Biochemist: The target is a bacterial nucleotidyltransferase family protein: MIDPRFLQVLHTIHERLSDSAVSWALTGSLGFALQGVPVEPHDIDIQTDEVGAYAIEERLSEWVSSRVNFSSTERIRSHFGALTIGGIRVEIMGAIQKRLEDGTWEDPVDLACHKRIVEVEGMRVPVLSLEYEVQAYRKLGRFERAALLEEWLRRDADRRVSAASESA

The starting nanobody, numbered sequentially along its chain, is: QGQLVESGGGLVQPGGSLRLSCADAGDILSNSDAAWYRQAPGKERELVARIDVGGITDYADFVKGRFTISRDNAKSTLYLQMNSLKPEDTAMYYCAREEGYFGFRIYWGQGTRVTVSA

Predicted structure:
């Protein structure tokens, strides 16, 4: 069960972004939980493109706790910023790139290829697909986490096939 | 803003064992992803092991079951048990607290030296 505080903050975010051309999607534990994975959210994570990162910062400017700027570790980089809304940390990651084994950086992720829509409390919420998240974990060497999501994905596909057969 | 303090490094013979500890006096590691990294002379810092907030662990391929990451929530302490040590494990070992999605913010300790030599 998702802590209602996270859904309340999600309503605020959704409302502030609903009239914009900003391309965004939830990722991380809230995105997993909204897709039925049995995890407890710890914060809210938003992926977007480069322009979107600064647009989200502006539209939610009253809650900015860390201004969006280009940030990089050895393995991952993005236009990164943070908000605090209702005591919950919200992270913004624009144009996320992962460093490949050969030392080069992947192209920025194309969100349109990986978005799914989840309906929750009257909101149409974009989330990144679990298939994308499995591949992201593998690229970052998080193989145990990737395997757990992959197993959930297989079970969920079986449930959907069974449900569709019953409806038909 | 806690400071991460590593201990337990030293000189050990090949095949030996060491247990590294990392204390965060100002914060609770159990609310963050935590990791051990290492850096050999002339090489880039590399991940050794990670334990996430939910307790899921991941290990670098070179570990091959020889090392075990764990943490004690009550003591805010991260551990690395290192067994079957090899000369190529010689490096400076760093505790890290990883915040944000996929560790966009990393807070480093000062490191503890491990030397594996005959």
């Amino acid at each position: 069960m998702i802590d209602p505080r996270f859904l309340q903050v999600l309503h605020t975010i959704h409302e502030r972004l609903s009239d914009s051309a900003v391309s965004w999607a939830l990722t991380g534990s809230l995105g997993f939980a909204l897709q039925g994975v049995p995890v407890e959210p710890h914060d809210i994570d938003i992926q977007t493109d480069e322009v979107g990162a600064y647009a989200i910062e502006e539209r939610l400017s009253e809650w900015v706790s860390s201004r969006v700027n280009f940030s990089s570790t050895e393995r991952i980089r993005s236009h990164f910023g943070a908000l605090t809304i209702g005591g919950i940390r919200v992270e913004i990651m624009g144009a996320i790139q992962k460093r490949l084994e050969d030392g080069t950086w992947e192209d920025p992720v194309d969100l349109a290829c990986h978005k799914r829509i989840v309906e929750v409390e009257g909101m149409r919420v974009p989330v990144l697909s679990l298939e994308y998240e499995v591949q992201a974990y593998r690229k970052l060497g998080r193989f145990e986490r990737a395997a757990l999501l992959e197993e959930w994905l297989r079970r969920d596909a079986d449930r959907r096939v069974s449900a569709a057969s019953e409806s038909a | 803003q806690g400071q991460l303090v590593e201990s337990g490094g030293g000189l050990v013979q090949p095949g030996g064992s060491l247990r590294l500890s990392c204390a965060d006096a100002g914060d609770i590691l159990s609310n963050s992803d935590a990791a051990w990294y290492r850096q050999a002379p002339g090489k880039e810092r590399e991940l050794v092991a990670r334990i996430d907030v939910g307790g899921i662990t991941d290990y670098a391929d070179f570990v091959k079951g020889r090392f075990t990451i764990s943490r004690d929530n009550a003591k805010s302490t991260l551990y690395l048990q290192m067994n079957s040590l090899k000369p190529e494990d010689t490096a400076m070992y760093y505790c890290a607290r990883e915040e944000g999605y996929f560790g966009f913010r990393i807070y480093w300790g000062q490191g503890t030296r491990v030397t594996v030599s005959a």

Structural biologist: All the structures and binding outcomes here are computed predictions, not measurements.

Biochemist: What does Asp52 to Glu do in the binder's CDR2?

Structural biologist: Asp52 forms a salt bridge with target Arg145. The variant ranks about the same, so the starting sequence remains the working design. The longer glutamate also reaches target Arg142, but binder Phe104 and Arg105 give up some contacts, perhaps offsetting that gain.

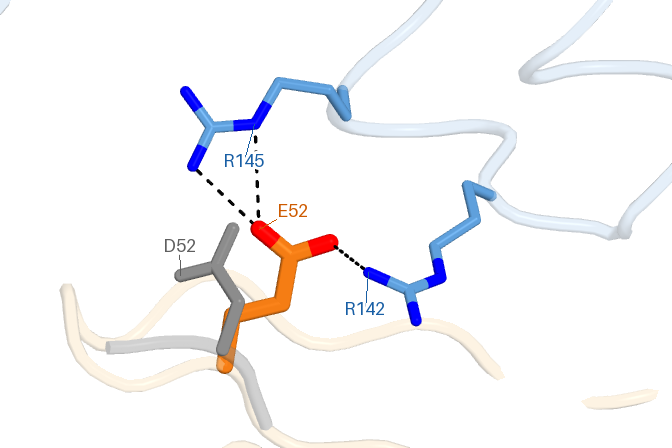
Asp52 to Glu, with the old side chain gray, the new one orange, and target Arg142 and Arg145 blue. Each close-up shows one of several predicted models, with close polar atoms joined by dashes; a bond that most other predictions lack is treated as absent in the text.

Biochemist: What about Ile56 to Tyr, Asp58 to His, Tyr101 to Thr and Arg105 to Val together?

Structural biologist: Ile56 lies against target Glu144, Arg145 and Leu148, and Asp58 hydrogen-bonds to the backbone of target Phe143 and Glu144. In CDR3, Tyr101 and Arg105 hydrogen-bond to target Glu133 and Ser66, respectively. The combination ranks far worse. No reliable complex emerges, and the loss cannot be assigned to any one substitution.

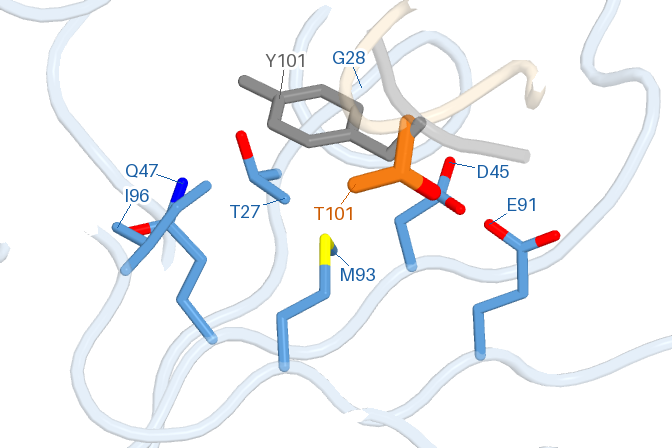
Tyr101 to Thr, overlaid on the working design's pose, near target Thr27, Glu91 and Met93.

Biochemist: And Ile56 to His alone?

Structural biologist: Isoleucine rests on the target helix carrying Glu144, Arg145 and Leu148. With histidine, the modelled interaction gets weaker and the binder's placement becomes uncertain. A polar ring may fit poorly against leucine and the hydrocarbon stems of those charged residues.

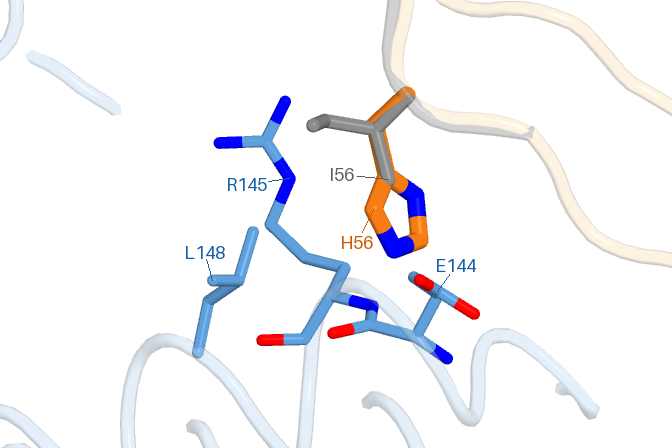
Ile56 to His, overlaid on the working design's pose, beside target Glu144, Arg145 and Leu148.

Biochemist: How does Ile56 to Asp fare with Thr57 to Val?

Structural biologist: Ile56 has that same helix contact, while Thr57 only grazes target Glu144. The pair is computed to be strongly unfavorable, with no dependable pose. Aspartate could sacrifice nonpolar packing and repel Glu144, though its effect is not separated from the valine's.

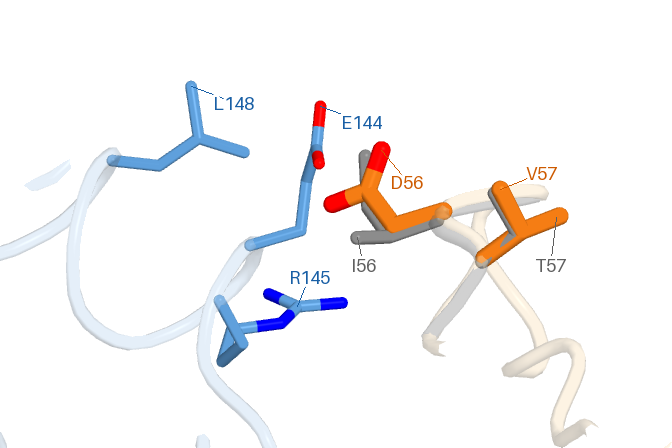
Ile56 to Asp and Thr57 to Val, overlaid on the working design's pose, with target Glu144, Arg145 and Leu148.

Biochemist: What happens with Ile106 to Leu in CDR3?

Structural biologist: Ile106 leans on target Thr73. The variant ranks worse, and its contacts cannot be read reliably. Leucine is the same size but branches farther from the backbone, so shape may matter here.

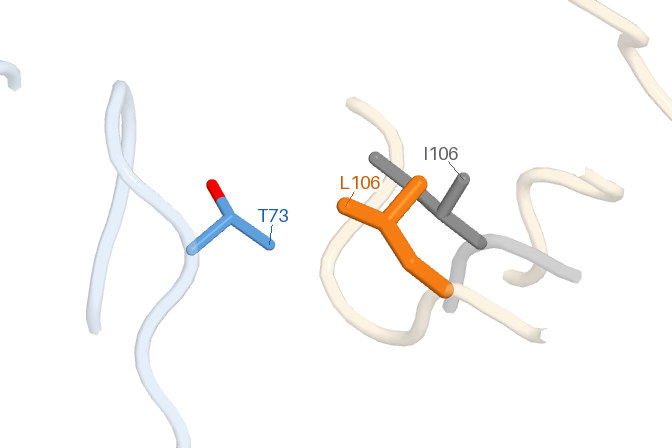
Ile106 to Leu beside target Thr73.

Biochemist: And next door, Arg105 to Leu?

Structural biologist: Arg105 hydrogen-bonds to target Ser66 and lies against Phe80. The modelled interaction gets much weaker, leaving no trustworthy arrangement. Leucine could cover an aromatic ring, but it lacks arginine's reach and hydrogen-bond donors, which may be what this site needs.

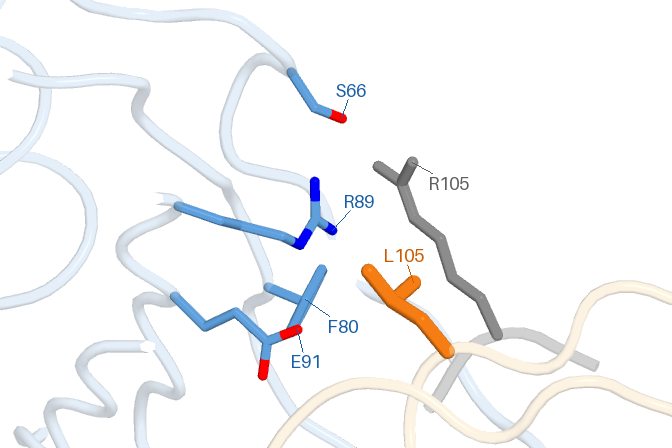
Arg105 to Leu with target Ser66, Phe80, Arg89 and Glu91.

Biochemist: What does Tyr101 to Gln do?

Structural biologist: The tyrosine touches target Thr27, Gly28, Asp45 and Met93, and hydrogen-bonds to Glu133 and, through its own backbone, Glu91. The ranking hardly moves, so tyrosine stays. Glutamine keeps the backbone bond and the Met93 contact while adding a hydrogen bond to target Tyr137, suggesting that the ring is dispensable.

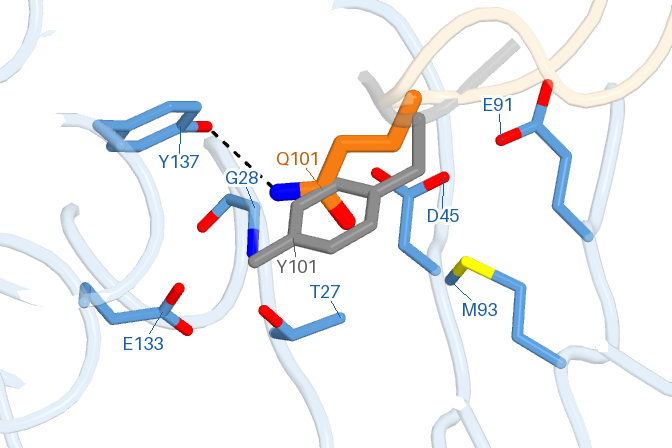
Tyr101 to Gln among target Thr27, Glu91, Met93, Glu133 and Tyr137.

Biochemist: How about Ile56 to Lys with Phe102 to Tyr?

Structural biologist: Ile56 sits by target Arg145, and Phe102, in CDR3, nestles among target Ile76, Ala136, Tyr137 and Leu140. This variant ranks far worse and cannot be placed with confidence. Lysine might repel Arg145, or tyrosine's hydroxyl might be costly to bury in that largely nonpolar patch.

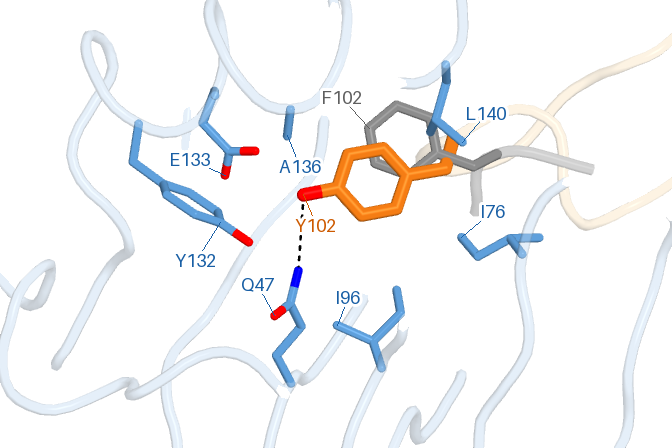
Phe102 to Tyr near target Ile76, Ile96, Ala136 and Leu140.

Biochemist: And Ile56 to Val with Tyr101 to Lys?

Structural biologist: Ile56 covers target Glu144, Arg145 and Leu148, while Tyr101 hydrogen-bonds to target Glu133. The pair ranks better and becomes the working design. Valine preserves the helix contacts. Lysine forms a salt bridge with Glu133, hydrogen-bonds to target Thr27, touches Met93 and Tyr137, and keeps the backbone bond to Glu91. The charge pairing plausibly helps, though neither substitution appears alone.

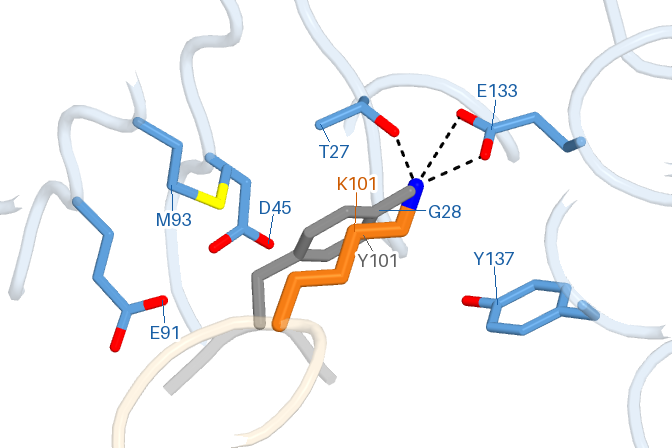
Tyr101 to Lys with target Thr27, Glu91, Met93, Glu133 and Tyr137.

Biochemist: What does Asp52 to Glu do in this background?

Structural biologist: Aspartate still pairs with target Arg145. This time the substitution is computed to be favorable and is carried forward. Glutamate bridges target Arg142 and Arg145, while binder Glu98 loses its salt bridge to Arg142. Glutamate reaches the same arginines in the earlier variant, so these contacts do not explain the different outcome.

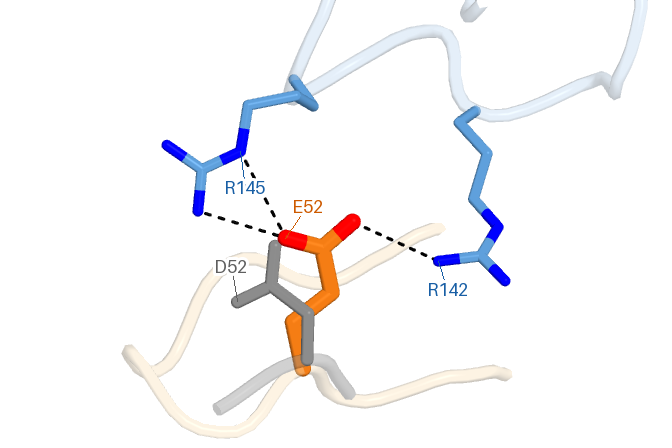
Asp52 to Glu beside target Arg142 and Arg145.

Biochemist: What about combining Asp58 to Gly, Glu98 to Tyr, Glu99 to Ala and Ile106 to Val?

Structural biologist: Asp58 holds the target backbone at Phe143 and Glu144, and Glu98 just brushes target Arg142. Glu99 touches target Phe80 and pairs with Arg89, while Ile106 meets target Thr73. The modelled interaction gets far weaker, with no credible pose. Losing the polar contacts of Asp58 and Glu99 may contribute, but the individual effects are unresolved.

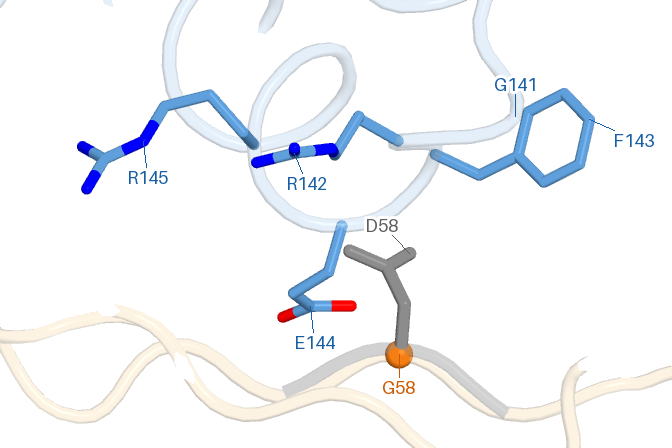
Asp58 to Gly, overlaid on the working design's pose, alongside target Gly141 through Arg145.

Biochemist: And Arg50 to Pro in CDR2?

Structural biologist: Arg50 lies against target Arg142 despite their like charges. The variant ranks far worse. Proline still touches Arg142, but binder Asp33 loses its salt bridge there, and Val56 loses contact with target Glu144. Proline may distort the supporting backbone, outweighing any relief from repulsion.

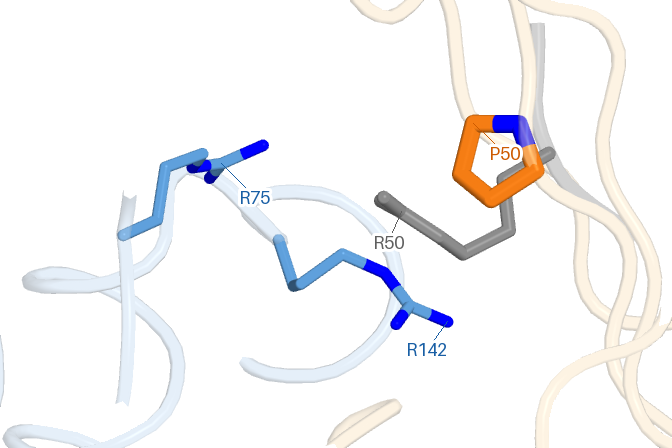
Arg50 to Pro with target Arg75 and Arg142.

Biochemist: How does Gly54 to Asp fare in the same loop?

Structural biologist: Glycine makes only glancing contact with target His42. The modelled interaction gets stronger, and Asp54 joins the working design. It forms a salt bridge with target Arg145, and binder Glu98 regains its pairing with Arg142. Better charge matching probably outweighs some lost packing, including that of Val56 on target Leu148.

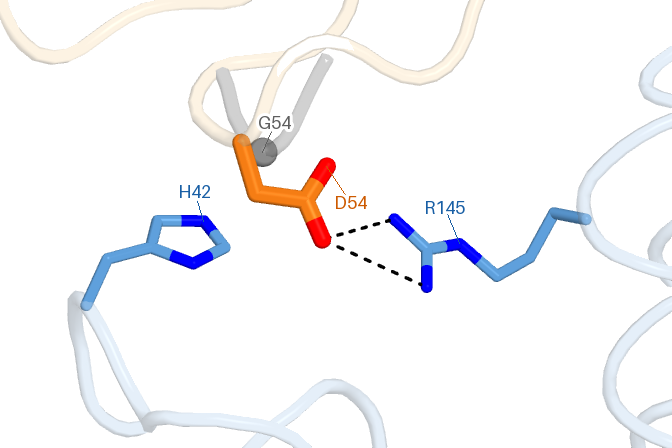
Gly54 to Asp near target His42 and Arg145.

Biochemist: What about Ile28 to Leu, Asn31 to Arg and Asp33 to Thr in CDR1, plus Phe104 to Val in CDR3?

Structural biologist: Ile28 and Asn31 have no lasting target contact, and Asp33 pairs with target Arg142. Phe104 touches target Ile76, Arg77, Ser78, Phe80, Met93 and Ile96. The set ranks better, and all four are kept. Leu28 and Arg31 also lack steady contacts, and Thr33 only skims Arg142. Val104 gives up Met93 and Ile96 but adds target Ser71, while binder Lys101 gains target Gln47 and Ile96. The smaller valine may let CDR3 settle differently, although its contribution is not isolated.

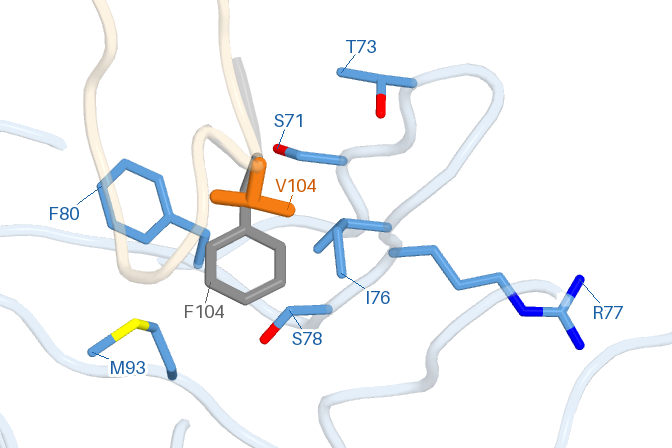
Phe104 to Val among target Ser71, Ile76, Arg77, Ser78 and Phe80.

Biochemist: What happens with Glu52 to Val?

Structural biologist: Glu52 now lies along target Arg145 and forms a salt bridge with it. The substitution is computed to be highly unfavorable. Valine scarcely reaches the arginine, and binder Asp58 loses its hydrogen bond to the backbone of target Glu144. Since aspartate and glutamate both serve here, negative charge seems important.

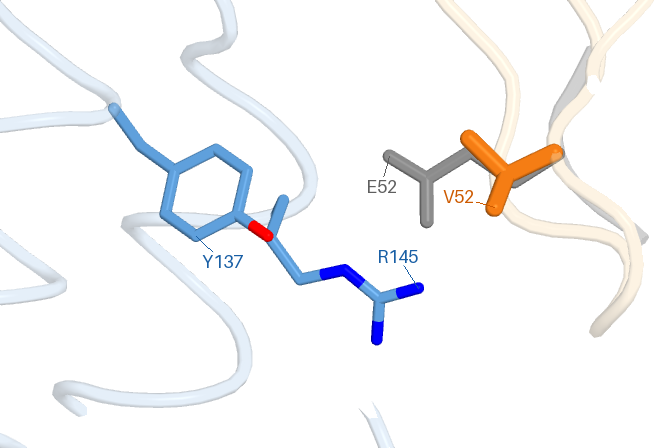
Glu52 to Val with target Tyr137 and Arg145.

Biochemist: And Val56 to Tyr with Val104 to Gln?

Structural biologist: In the working design, Val56 touches target Glu144, Arg145 and Leu148, and Val104 fits the patch around target Ile76 and Phe80. The pair ranks much worse. Tyrosine misses Leu148, glutamine retains only Phe80, and binder Lys101 loses contacts with target Thr27, Gln47 and Ile96. A bulky ring at 56, a polar amide at 104, or both may disrupt nonpolar packing.

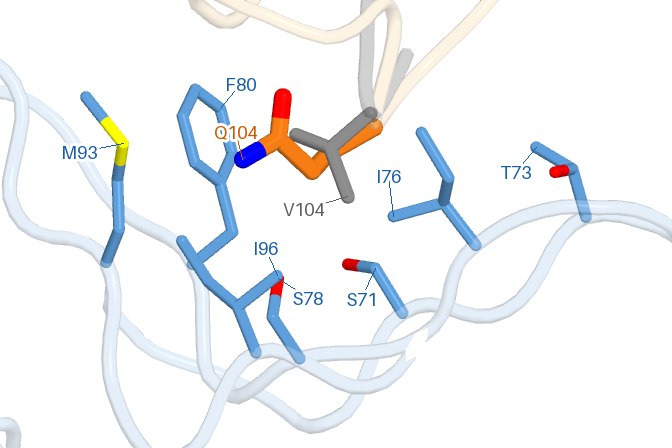
Val104 to Gln near target Ser71, Ile76, Ser78 and Phe80.

Biochemist: What does Arg50 to Gln do?

Structural biologist: Arg50 still sits against the like-charged target Arg142. The modelled interaction is essentially unchanged, so arginine stays. Glutamine hydrogen-bonds to Arg142, while binder Val104 loses contact with target Arg77. The apparent repulsion may therefore cost little.

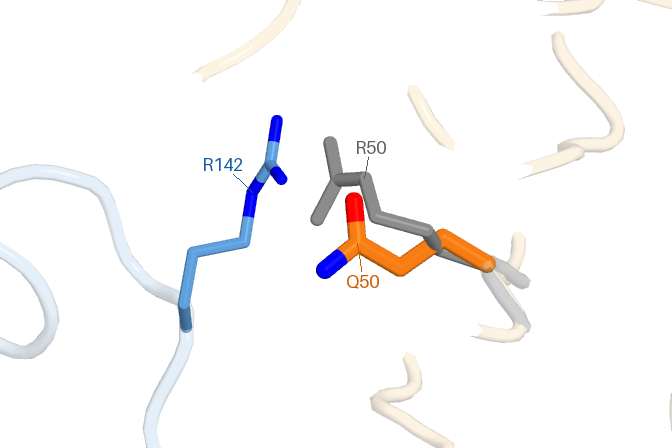
Arg50 to Gln beside target Arg142.

Biochemist: Which design comes out best overall?

Structural biologist: The working design carrying Leu28, Arg31, Thr33, Glu52, Asp54, Val56, Lys101 and Val104 ranks far better than the start, with a confidently predicted interface. Its sequence is: QGQLVESGGGLVQPGGSLRLSCADAGDLLSRSTAAWYRQAPGKERELVARIEVDGVTDYADFVKGRFTISRDNAKSTLYLQMNSLKPEDTAMYYCAREEGKFGVRIYWGQGTRVTVSA

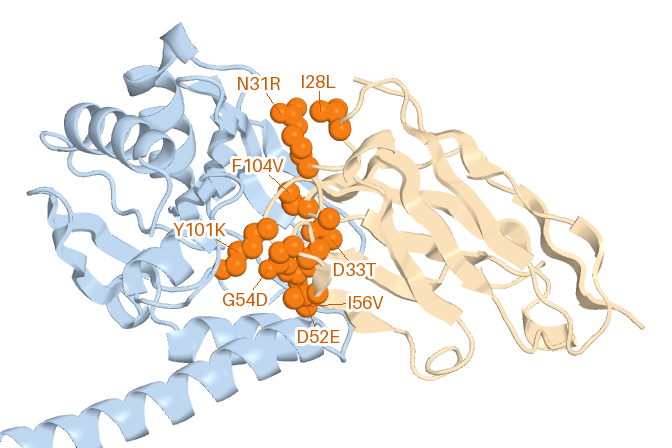
The final complex, with the target pale blue, the binder pale orange and side chains that differ from the start as orange spheres.

Biochemist: So what does this target want from a binder?

Structural biologist: In CDR2, the predictions favor acidic residues at 52 and 54 facing target Arg145, and a compact aliphatic residue at 56 against the helix. The best design also keeps Asp58 bonded to the target backbone.

In CDR3, they favor a long side chain that can hydrogen-bond at 101, with lysine pairing with target Glu133 in the best design. Nonpolar Phe102 and Val104 cover the surface around target Ile76, Arg105 bonds to target Ser66, Asn69 and Ser71, and Ile106 meets target Thr73. Glu98 and Glu99 complement target Arg142 and Arg89.

The predictions argue against proline at 50, valine at 52, histidine at 56, and leucine at 105 or 106. Charged residues or tyrosine at 56, added polarity at 102 or 104, and removing the acids at 58, 98 and 99 also look risky, though that evidence comes only from combined substitutions.